Substitutions in a minibinder against DRN99_00975

Our target is the UPF0179 protein DRN99_00975, from a Thermoproteota archaeon.

Target sequence: MGKVTLIGKLQARVGWEFIFLGEATACKRCRLRAVCVESLQPERRYTIKNVKRRVFKCQLHGEVVAVEVEPSPLEVAMESRSVHEGAVTQFIEQNCGIACWNKSLCKPVGLPSGTKVKVESDLGEIDCPLGRNLRKCRVIPL

Starting binder: VNILYFSVKEAEFLLEIALEELKKNGKISKKELKKIFEKKFGKVSEEFFKKIFKFIVKKVLKQ

Backbone model:
């Protein structure tokens, strides 16, 4: 699901990943608001897929350039019973309160609980210190 | 660097620091976190760091 937004010219590189944190106060009166900030969801992770040549002025970044972005694919922990390759499901963070080597899978950056994801691949069992039946999955957020 | 957009690497770094601060002090100081962030990644506006901090605290305290 490709979206167009505007990114600071120095940051606009294919493959760059970022988290959108919502609009700034200056954006509320900006002519480019609809294309720049309204296409994205706050707290979501995106990857730049294509950089356009048109440059615009931005009060915050100086110069911005149009880019196409997509929600970033990522690897997450999912309960085994919820894993069906090709299916769309809601991602739910695992909340256990202990430090372990799986935390980036259980609480991924830029993928809020409740986000719909397509399960692209089941990548195998996760070694959970609490004995939970978790799978490492590559998911495509929708 | 990026005033409206927060790189994944910046987020991962700050999340680690915030977890350490919570473990050591029982709380996360916005001023201290901003100081550490700016030392590594450069100056950031107060408005944007407020959004960053809200995001980080939300992520950490949902444990």
């Amino acid at each position: 699901m490709g979206k167009v937004t505007l990114i600071g010219k120095l940051q606009a590189r294919v493959g760059w990943e970022f988290i959108f944190l919502g609009e700034a106060t200056a954006c509320k009166r900006c002519r480019l608001r609809a294309v720049c900030v309204e296409s994205l969801q706050p707290e979501r992770r995106y990857t730049i897929k294509n950089v356009k040549r048109r440059v615009f002025k931005c009060q915050l970044h100086g110069e911005v350039v149009a880019v196409e972005v997509e929600p970033s694919p990522l690897e997450v922990a999912m309960e085994s019973r919820s894993v069906h390759e090709g299916a769309v499901t809601q991602f739910i963070e695992q909340n256990c309160g202990i430090a372990c080597w799986n935390k980036s899978l259980c609480k991924p950056v830029g993928l809020p609980s409740g986000t719909k994801v397509k399960v692209e691949s089941d990548l195998g069992e996760i070694d959970c210190p609490l004995g939970r039946n978790l799978r490492k999955c590559r998911v495509i957020p929708l | 660097v990026n005033i409206l957009y927060f790189s994944v690497k910046e987020a991962e770094f700050l999340l680690e620091i915030a977890l350490e601060e919570l473990k050591k002090n029982g709380k996360i100081s916005k001023k201290e976190l901003k100081k550490i962030f700016e030392k590594k990644f450069g100056k950031v506006s107060e408005e944007f760091f407020k959004k960053i901090f809200k995001f980080i605290v939300k992520k950490v305290l949902k444990q």

Every structure and outcome we discuss is a computed prediction, not a laboratory measurement.

We begin with Asn2→Asp/Val8→Phe/Phe48→Met. In the starting binder, our first parent, Asn2 touches target Gln11, Val8 meets target Glu17, Phe18 and Arg45, and Phe48 rests on target Leu21. Once these substitutions are introduced, the binder is predicted to become weaker. Asp2 leaves Gln11, Phe8 trades Phe18 for target Val109, and Met48 loses its hold on Leu21. Any of these could contribute, and we keep the parent.

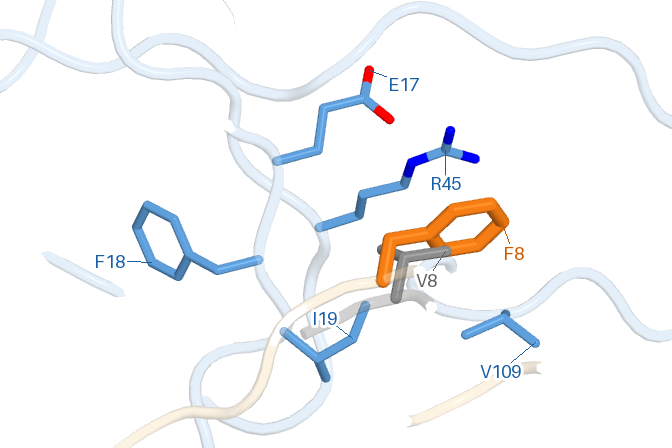
Val8→Phe beside target Glu17, Phe18 and Arg45, with the old side chain gray, the new one orange and target residues blue. In every panel, a dashed line is a polar contact in that particular model; the discussion ignores those that don't recur across predictions.

Now take Asn2→Pro alone, replacing the loop residue that touches target Gln11. Under this substitution, predicted binding is worse. Pro2 lies against target Leu60 instead, while binder Ile3 loses Leu60 and binder Leu4 loses target Cys27. Proline's rigid ring probably pulls its neighbors out of place.

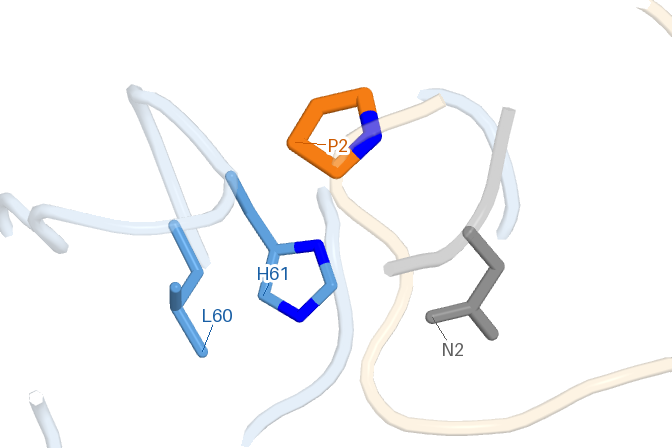
Asn2→Pro near target Leu60 and His61, with the old binder overlaid on the new pose.

Leu15→Tyr changes a residue in the binder's first helix that only grazes target Val109. This mutant should bind about as well as the parent. The tyrosine reaches target Lys103, Ser104 and Val109, but binder Phe48 slips off target Leu21. Gains and losses may cancel, and we stay with leucine.

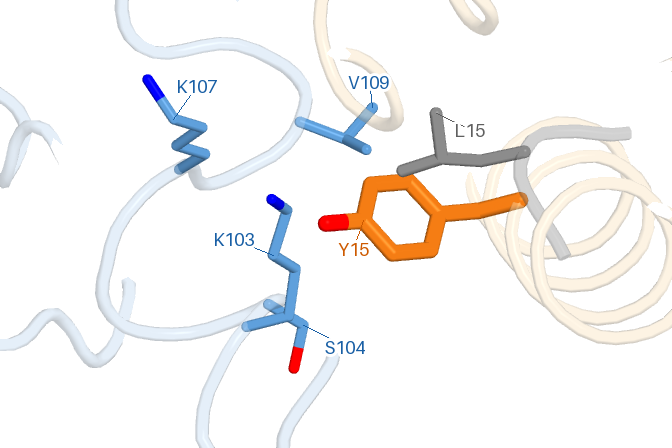
Leu15→Tyr with target Lys103, Ser104, Lys107 and Val109.

Next comes Asn2→Asp/Val8→Pro/Phe48→Val. Recall that Asn2 touches target Gln11, Phe48 covers target Leu21, and Val8 makes a backbone hydrogen bond with target Glu17. With these in place, the modelled binder is weaker. Asp2 moves to target Leu60, and Val48 hardly reaches Leu21. Pro8, which has no amide hydrogen to donate, loses the bond to Glu17. That is a plausible cost, though we cannot separate it from the others.

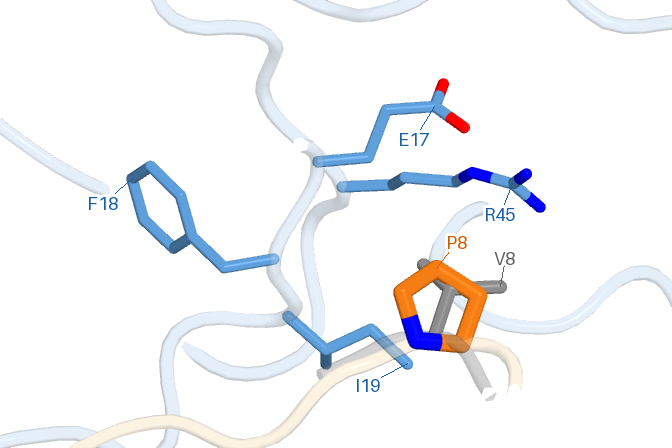
Val8→Pro with target Glu17, Phe18, Ile19 and Arg45.

Phe6→Leu falls in the binder's short strand, where Phe6 pairs its backbone with target Ile19 and lays its ring against Ile19 and target Leu21. Under this substitution, computed binding is better. Leu6 keeps the backbone bond and Leu21, giving up side-chain contact with Ile19. Elsewhere, binder Leu15 settles onto target Val109, and binder Leu61 hydrogen-bonds to target Lys107. Perhaps the smaller side chain lets the helices seat more comfortably. This mutant becomes the parent.

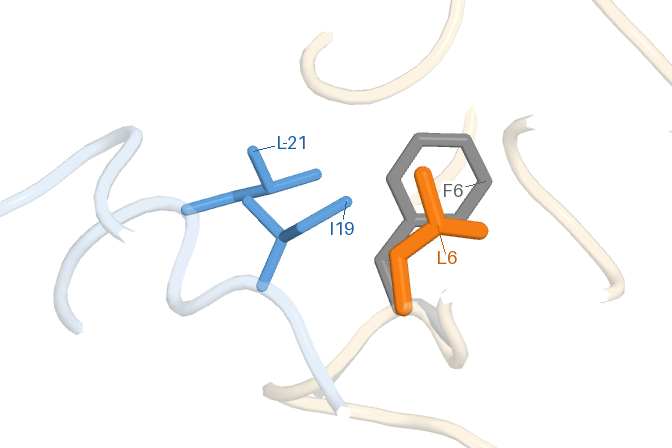
Phe6→Leu against target Ile19 and Leu21.

With Val8→Leu, we enlarge a residue that hydrogen-bonds to target Glu17 and now touches target Phe18, Ile19 and Arg45. The mutant is expected to match the parent. Leu8 preserves the backbone bond and exchanges Phe18 and Ile19 for target Val109, which binder Leu15 lets go. It looks like an even trade, and valine stays.

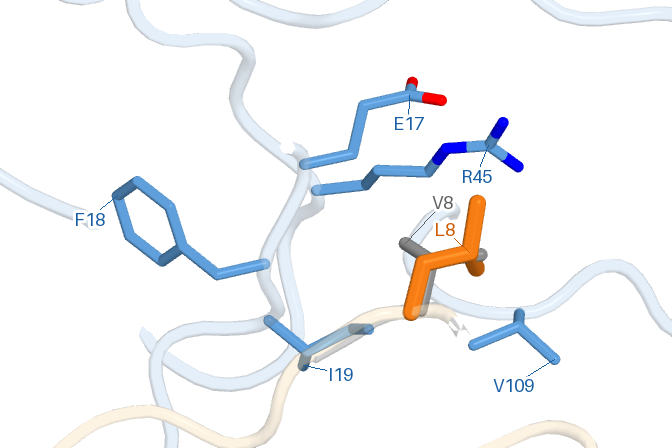
Val8→Leu among target Glu17, Phe18, Ile19, Arg45 and Val109.

Consider Leu15→Ala/Phe55→Leu/Lys59→Gln. Leu15 touches target Val109. In the third helix, Phe55 spans target Ile19, Leu21, Glu43 and Val109, and Lys59 forms a salt bridge with target Glu93. Once all three are replaced, the binder is predicted to be weaker. Ala15 scarcely reaches Val109, Leu55 loses Ile19 and Leu21, and Gln59 swaps the salt bridge for a hydrogen bond to target Lys107. Thinner hydrophobic coverage is one likely cause.

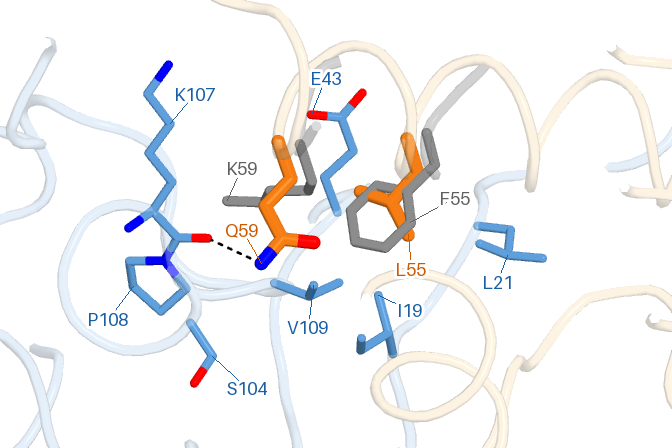
Lys59→Gln and Phe55→Leu with target Ile19, Leu21, Glu43, Lys107 and Val109.

Leu19→Ile alters a first-helix residue that just brushes target Lys103. Predicted binding is essentially unaffected. Ile19 of the binder makes fuller contact with Lys103, while binder Leu61 loses its bond to target Lys107. This peripheral site seems to accept either isomer, so the parent stands.

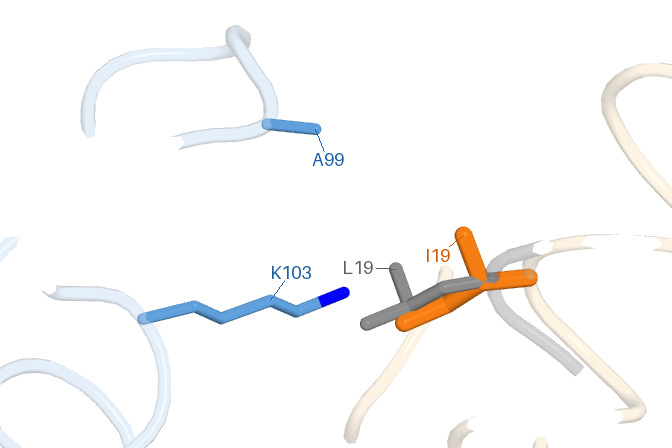
Leu19→Ile near target Ala99 and Lys103.

Then we have Glu12→Arg/Lys51→Arg/Lys58→Arg. Glu12 sits at the fringe of target Arg45, Lys51 lies across target Leu21 and bonds to the backbone of target Glu23, and Lys58 pairs with target Glu43. This mutant should bind less tightly than the parent. Arg58 keeps the salt bridge, and Arg51 adds a bond to target Gly22 but leaves Leu21. Arg12 brings positive charge close to Arg45. Repulsion and lost packing may both matter.

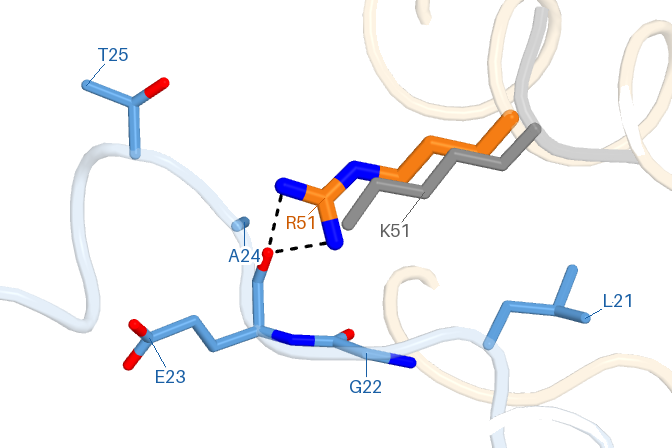
Lys51→Arg beside the target loop from Leu21 to Thr25.

In Val1→Ile/Glu16→Ser/Phe55→Ala, Val1 only skims target Gln11 and His61, Glu16 has no lasting partner, and Phe55 covers the patch around target Ile19, Leu21 and Val109. Once these substitutions are made, the modelled binder becomes weaker. Ile1 and Ser16 remain largely unengaged, and Ala55 falls out of contact. Losing the ring is the natural suspect, although it is not tested alone.

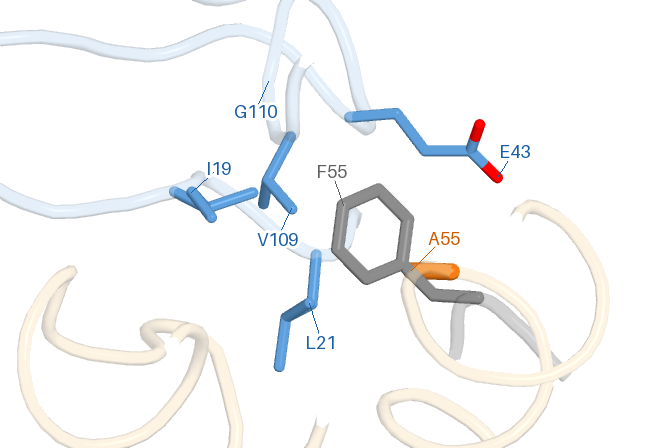
Phe55→Ala facing target Ile19, Leu21, Glu43 and Val109.

Lys59→Tyr replaces the lysine that pairs with target Glu93 and hydrogen-bonds to the backbone of target Pro108. Under this substitution, computed binding is about the same. Tyr59 makes neither interaction and only brushes Pro108 and nearby target residues. The salt bridge appears dispensable, perhaps because water competes well for surface charges. The parent is unchanged.

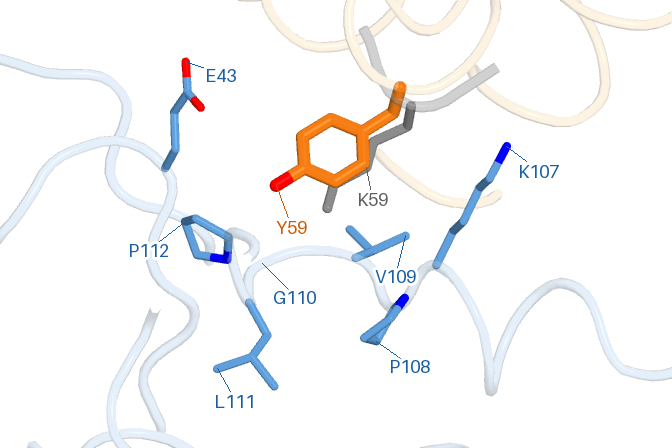
Lys59→Tyr near target Glu43 and the stretch from Lys107 to Pro112.

Now for Asn2→Leu/Val8→Pro/Lys51→Glu. In this parent, Asn2 hydrogen-bonds to target Gln11, Val8 to target Glu17, and Lys51 to target Glu23. The mutant is expected to bind far less tightly. The pose shifts, with Leu2 lodging among target Ala24, Cys27, Leu60 and His61. Pro8 again loses its backbone bond, and Glu51 disengages, possibly disfavored near the acidic Glu23. The new contacts apparently cannot make up for the lost anchors.

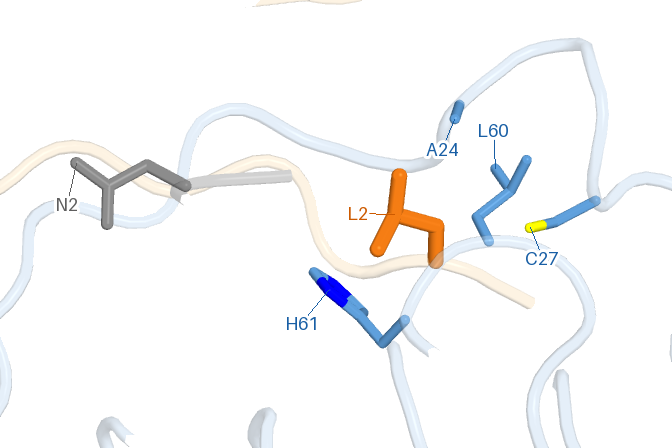
Asn2→Leu with target Ala24, Cys27, Leu60 and His61, the old binder overlaid on the new pose.

Phe48→Val, on its own this time, shortens a side chain that rests on target Leu21. Once it is introduced, the binder is predicted to become weaker. Val48 makes no lasting contact, and binder Tyr5 loses target Leu6 and Phe20. Along with the earlier methionine and valine mutants, this suggests that the ring both reaches Leu21 and helps position the binder's strand.

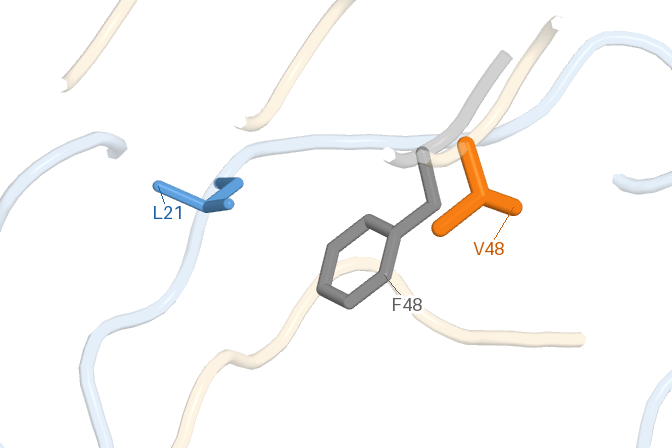
Phe48→Val opposite target Leu21.

We turn to Leu4→Phe/Val8→Arg/Lys62→Gln. Leu4 nestles among target Glu23, Ala24, Cys27 and His61, Val8 sits by target Glu17 and Arg45, and Lys62 lightly touches target Asn95 and Lys107. Under these substitutions, modelled binding is worse. Phe4 gains backbone bonds to target Leu21 and Gly22 but leaves Cys27 and His61. Arg8 pairs with Glu17 yet crowds the like-charged Arg45, and Gln62 is free of the target. Binder Phe48 and Lys51 also lose Leu21, so the cost may be shared.

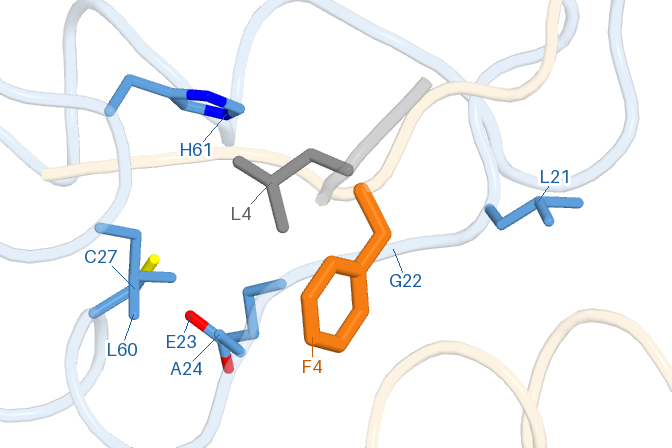
Leu4→Phe with target Leu21 through Ala24, Cys27, Leu60 and His61.

Leu4→Trp/Ser7→Pro/Leu15→Met revisits Leu4, by target Ala24 and Cys27, along with Ser7, against target Trp16, and Leu15, against target Val109. This mutant should bind less tightly than the parent. All three replacements keep those partners, so their own contacts explain little. Binder Tyr5 does lose target Leu6 and Phe20, which may mean that the bulky indole or the proline distorts the strand.

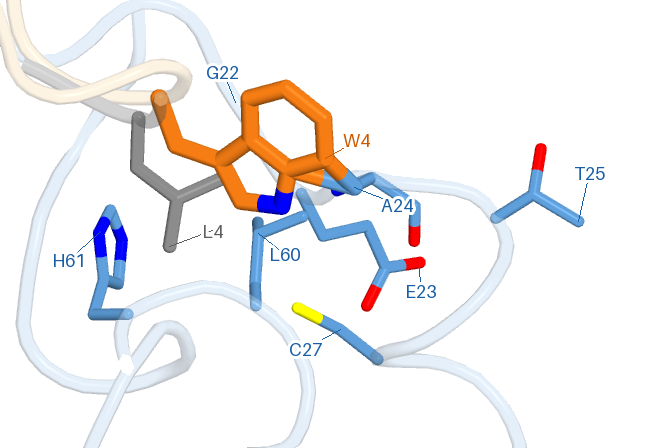
Leu4→Trp among target Glu23, Ala24, Cys27, Leu60 and His61.

Next is Ile3→Gly/Ser7→Phe/Lys59→Met. Ile3 leans on target Leu60 and His61, Ser7 touches target Trp16, and Lys59 pairs with target Glu93. Once these are introduced, the binder is predicted to become tighter. Gly3 hydrogen-bonds to His61 through its backbone, Phe7 spreads over target Gln11, Trp16 and Phe18, and Met59 meets target Val109. Binder Leu4 gains target Phe20, and binder Tyr5 bonds to target Thr5. Aromatic packing and a more flexible loop could both help, but no single substitution can claim the gain. We adopt this mutant as the parent.

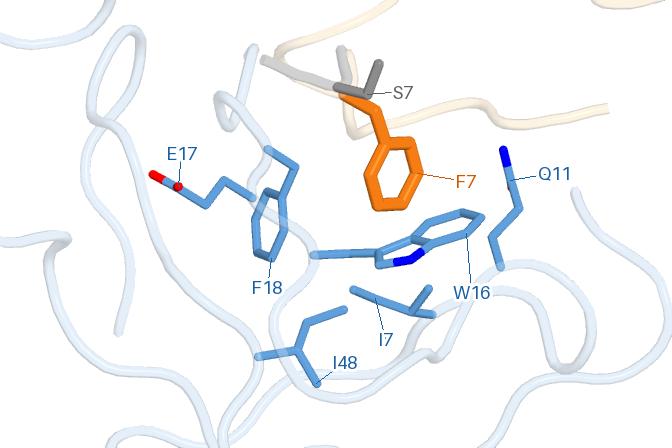
Ser7→Phe with target Gln11, Trp16, Phe18 and their neighbors.

From here we try Tyr5→Asn/Glu10→Asp/Glu47→Thr. Tyr5 hydrogen-bonds to target Thr5 and Leu6 and sits against target Ile7, Phe18 and Phe20. Glu10 grazes target Gln11, and Glu47 bonds to both the backbone and side chain of target Thr25. Under these substitutions, computed binding is much worse. Asn5 retains only Ile7 and Phe18, while Asp10 and Thr47 lose touch. The shorter side chains probably cannot reach their partners, removing anchors on both the strand and the third helix.

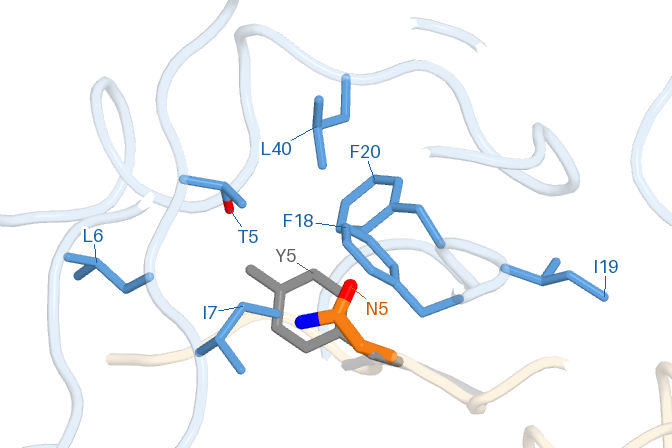
Tyr5→Asn amid target Thr5, Leu6, Ile7, Phe18 and Phe20.

Gly3→Ile/Leu6→Phe/Phe7→Ser restores three starting residues while keeping Met59. Gly3 bonds to target His61, Leu6 meets target Ile19 and Leu21, and Phe7 covers target Gln11, Trp16 and Phe18. The mutant is expected to bind far less tightly than the parent. Phe6 keeps the same partners, but Ser7 holds only Trp16. Ile3 moves against target Phe20 and Cys36, apparently displacing binder Leu4, which loses Phe20, target Cys27 and its bond to Leu21. So Met59 alone seems unable to sustain the earlier gains.

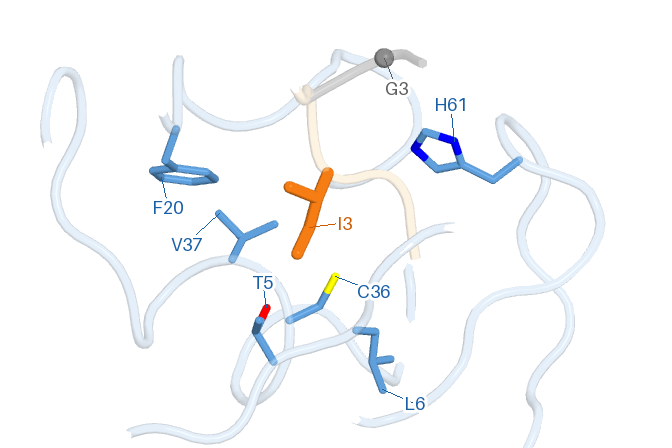
Gly3→Ile near target Phe20, Cys36 and His61, with the old binder overlaid on the new pose.

Leu4→Tyr changes the leucine now surrounded by target Phe20, Glu23, Ala24, Cys27 and Leu60. With this substitution, the binder is predicted to be weaker. Tyr4 makes backbone bonds with target Leu21 and Gly22, but of its former packing partners only Ala24 remains. Phenylalanine and tryptophan here also appeared in mutants with weaker predicted binding, so the site probably suits leucine's branched shape better than a ring.

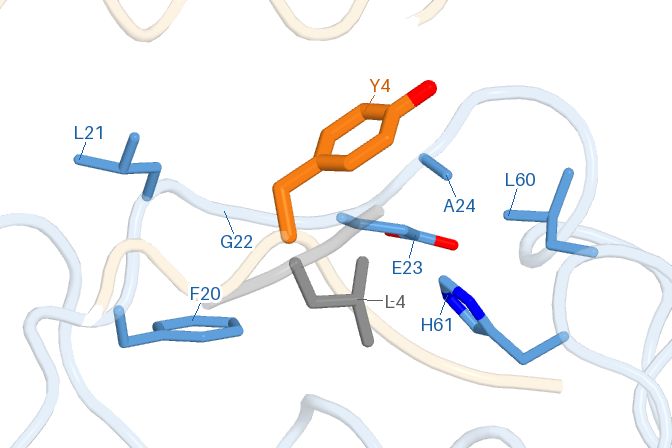
Leu4→Tyr with target Phe20 through Ala24, Leu60 and His61.

The best design overall therefore carries Ile3→Gly/Phe6→Leu/Ser7→Phe/Lys59→Met. It is predicted to bind better than the starting binder, and its interface is modelled with confidence.

Final binder: VNGLYLFVKEAEFLLEIALEELKKNGKISKKELKKIFEKKFGKVSEEFFKKIFKFIVKMVLKQ

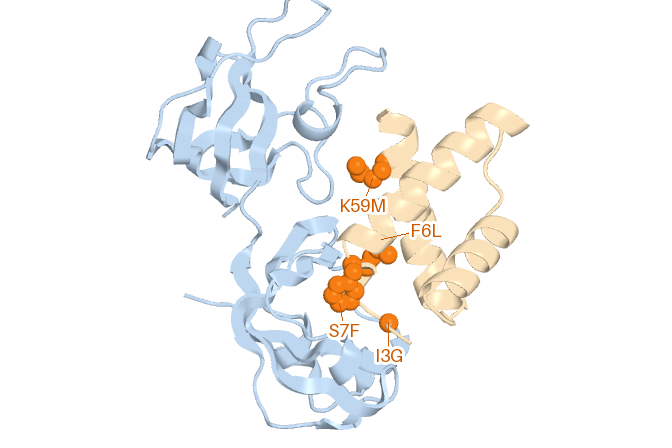
The final complex, with the target pale blue, the binder pale orange and side chains that differ from the start as orange spheres.

So what does this target want? The predictions favor a short binder segment lying along the target's strand, with backbone bonds from binder positions 4, 6 and 8 to target Leu21, Ile19 and Glu17. They favor leucine at 4 and 6, and valine or leucine at 8. With support only from combined substitutions, they also favor glycine at 3, tyrosine at 5 for both packing and hydrogen bonds, and phenylalanine at 7 against target Trp16 and Phe18.

On the binder's third helix, they favor phenylalanine at 48 and probably at 55 to cover target Leu21, with the long polar side chains of Glu47, Lys51 and Lys58 reaching target Thr25, Glu23 and Glu43. Positions 15, 19 and 59 look more forgiving. They disfavor proline at 2, an aromatic ring at 4 and a small side chain at 48. Less certainly, they also argue against proline at 7 or 8, an acid at 51, and positive charge beside target Arg45.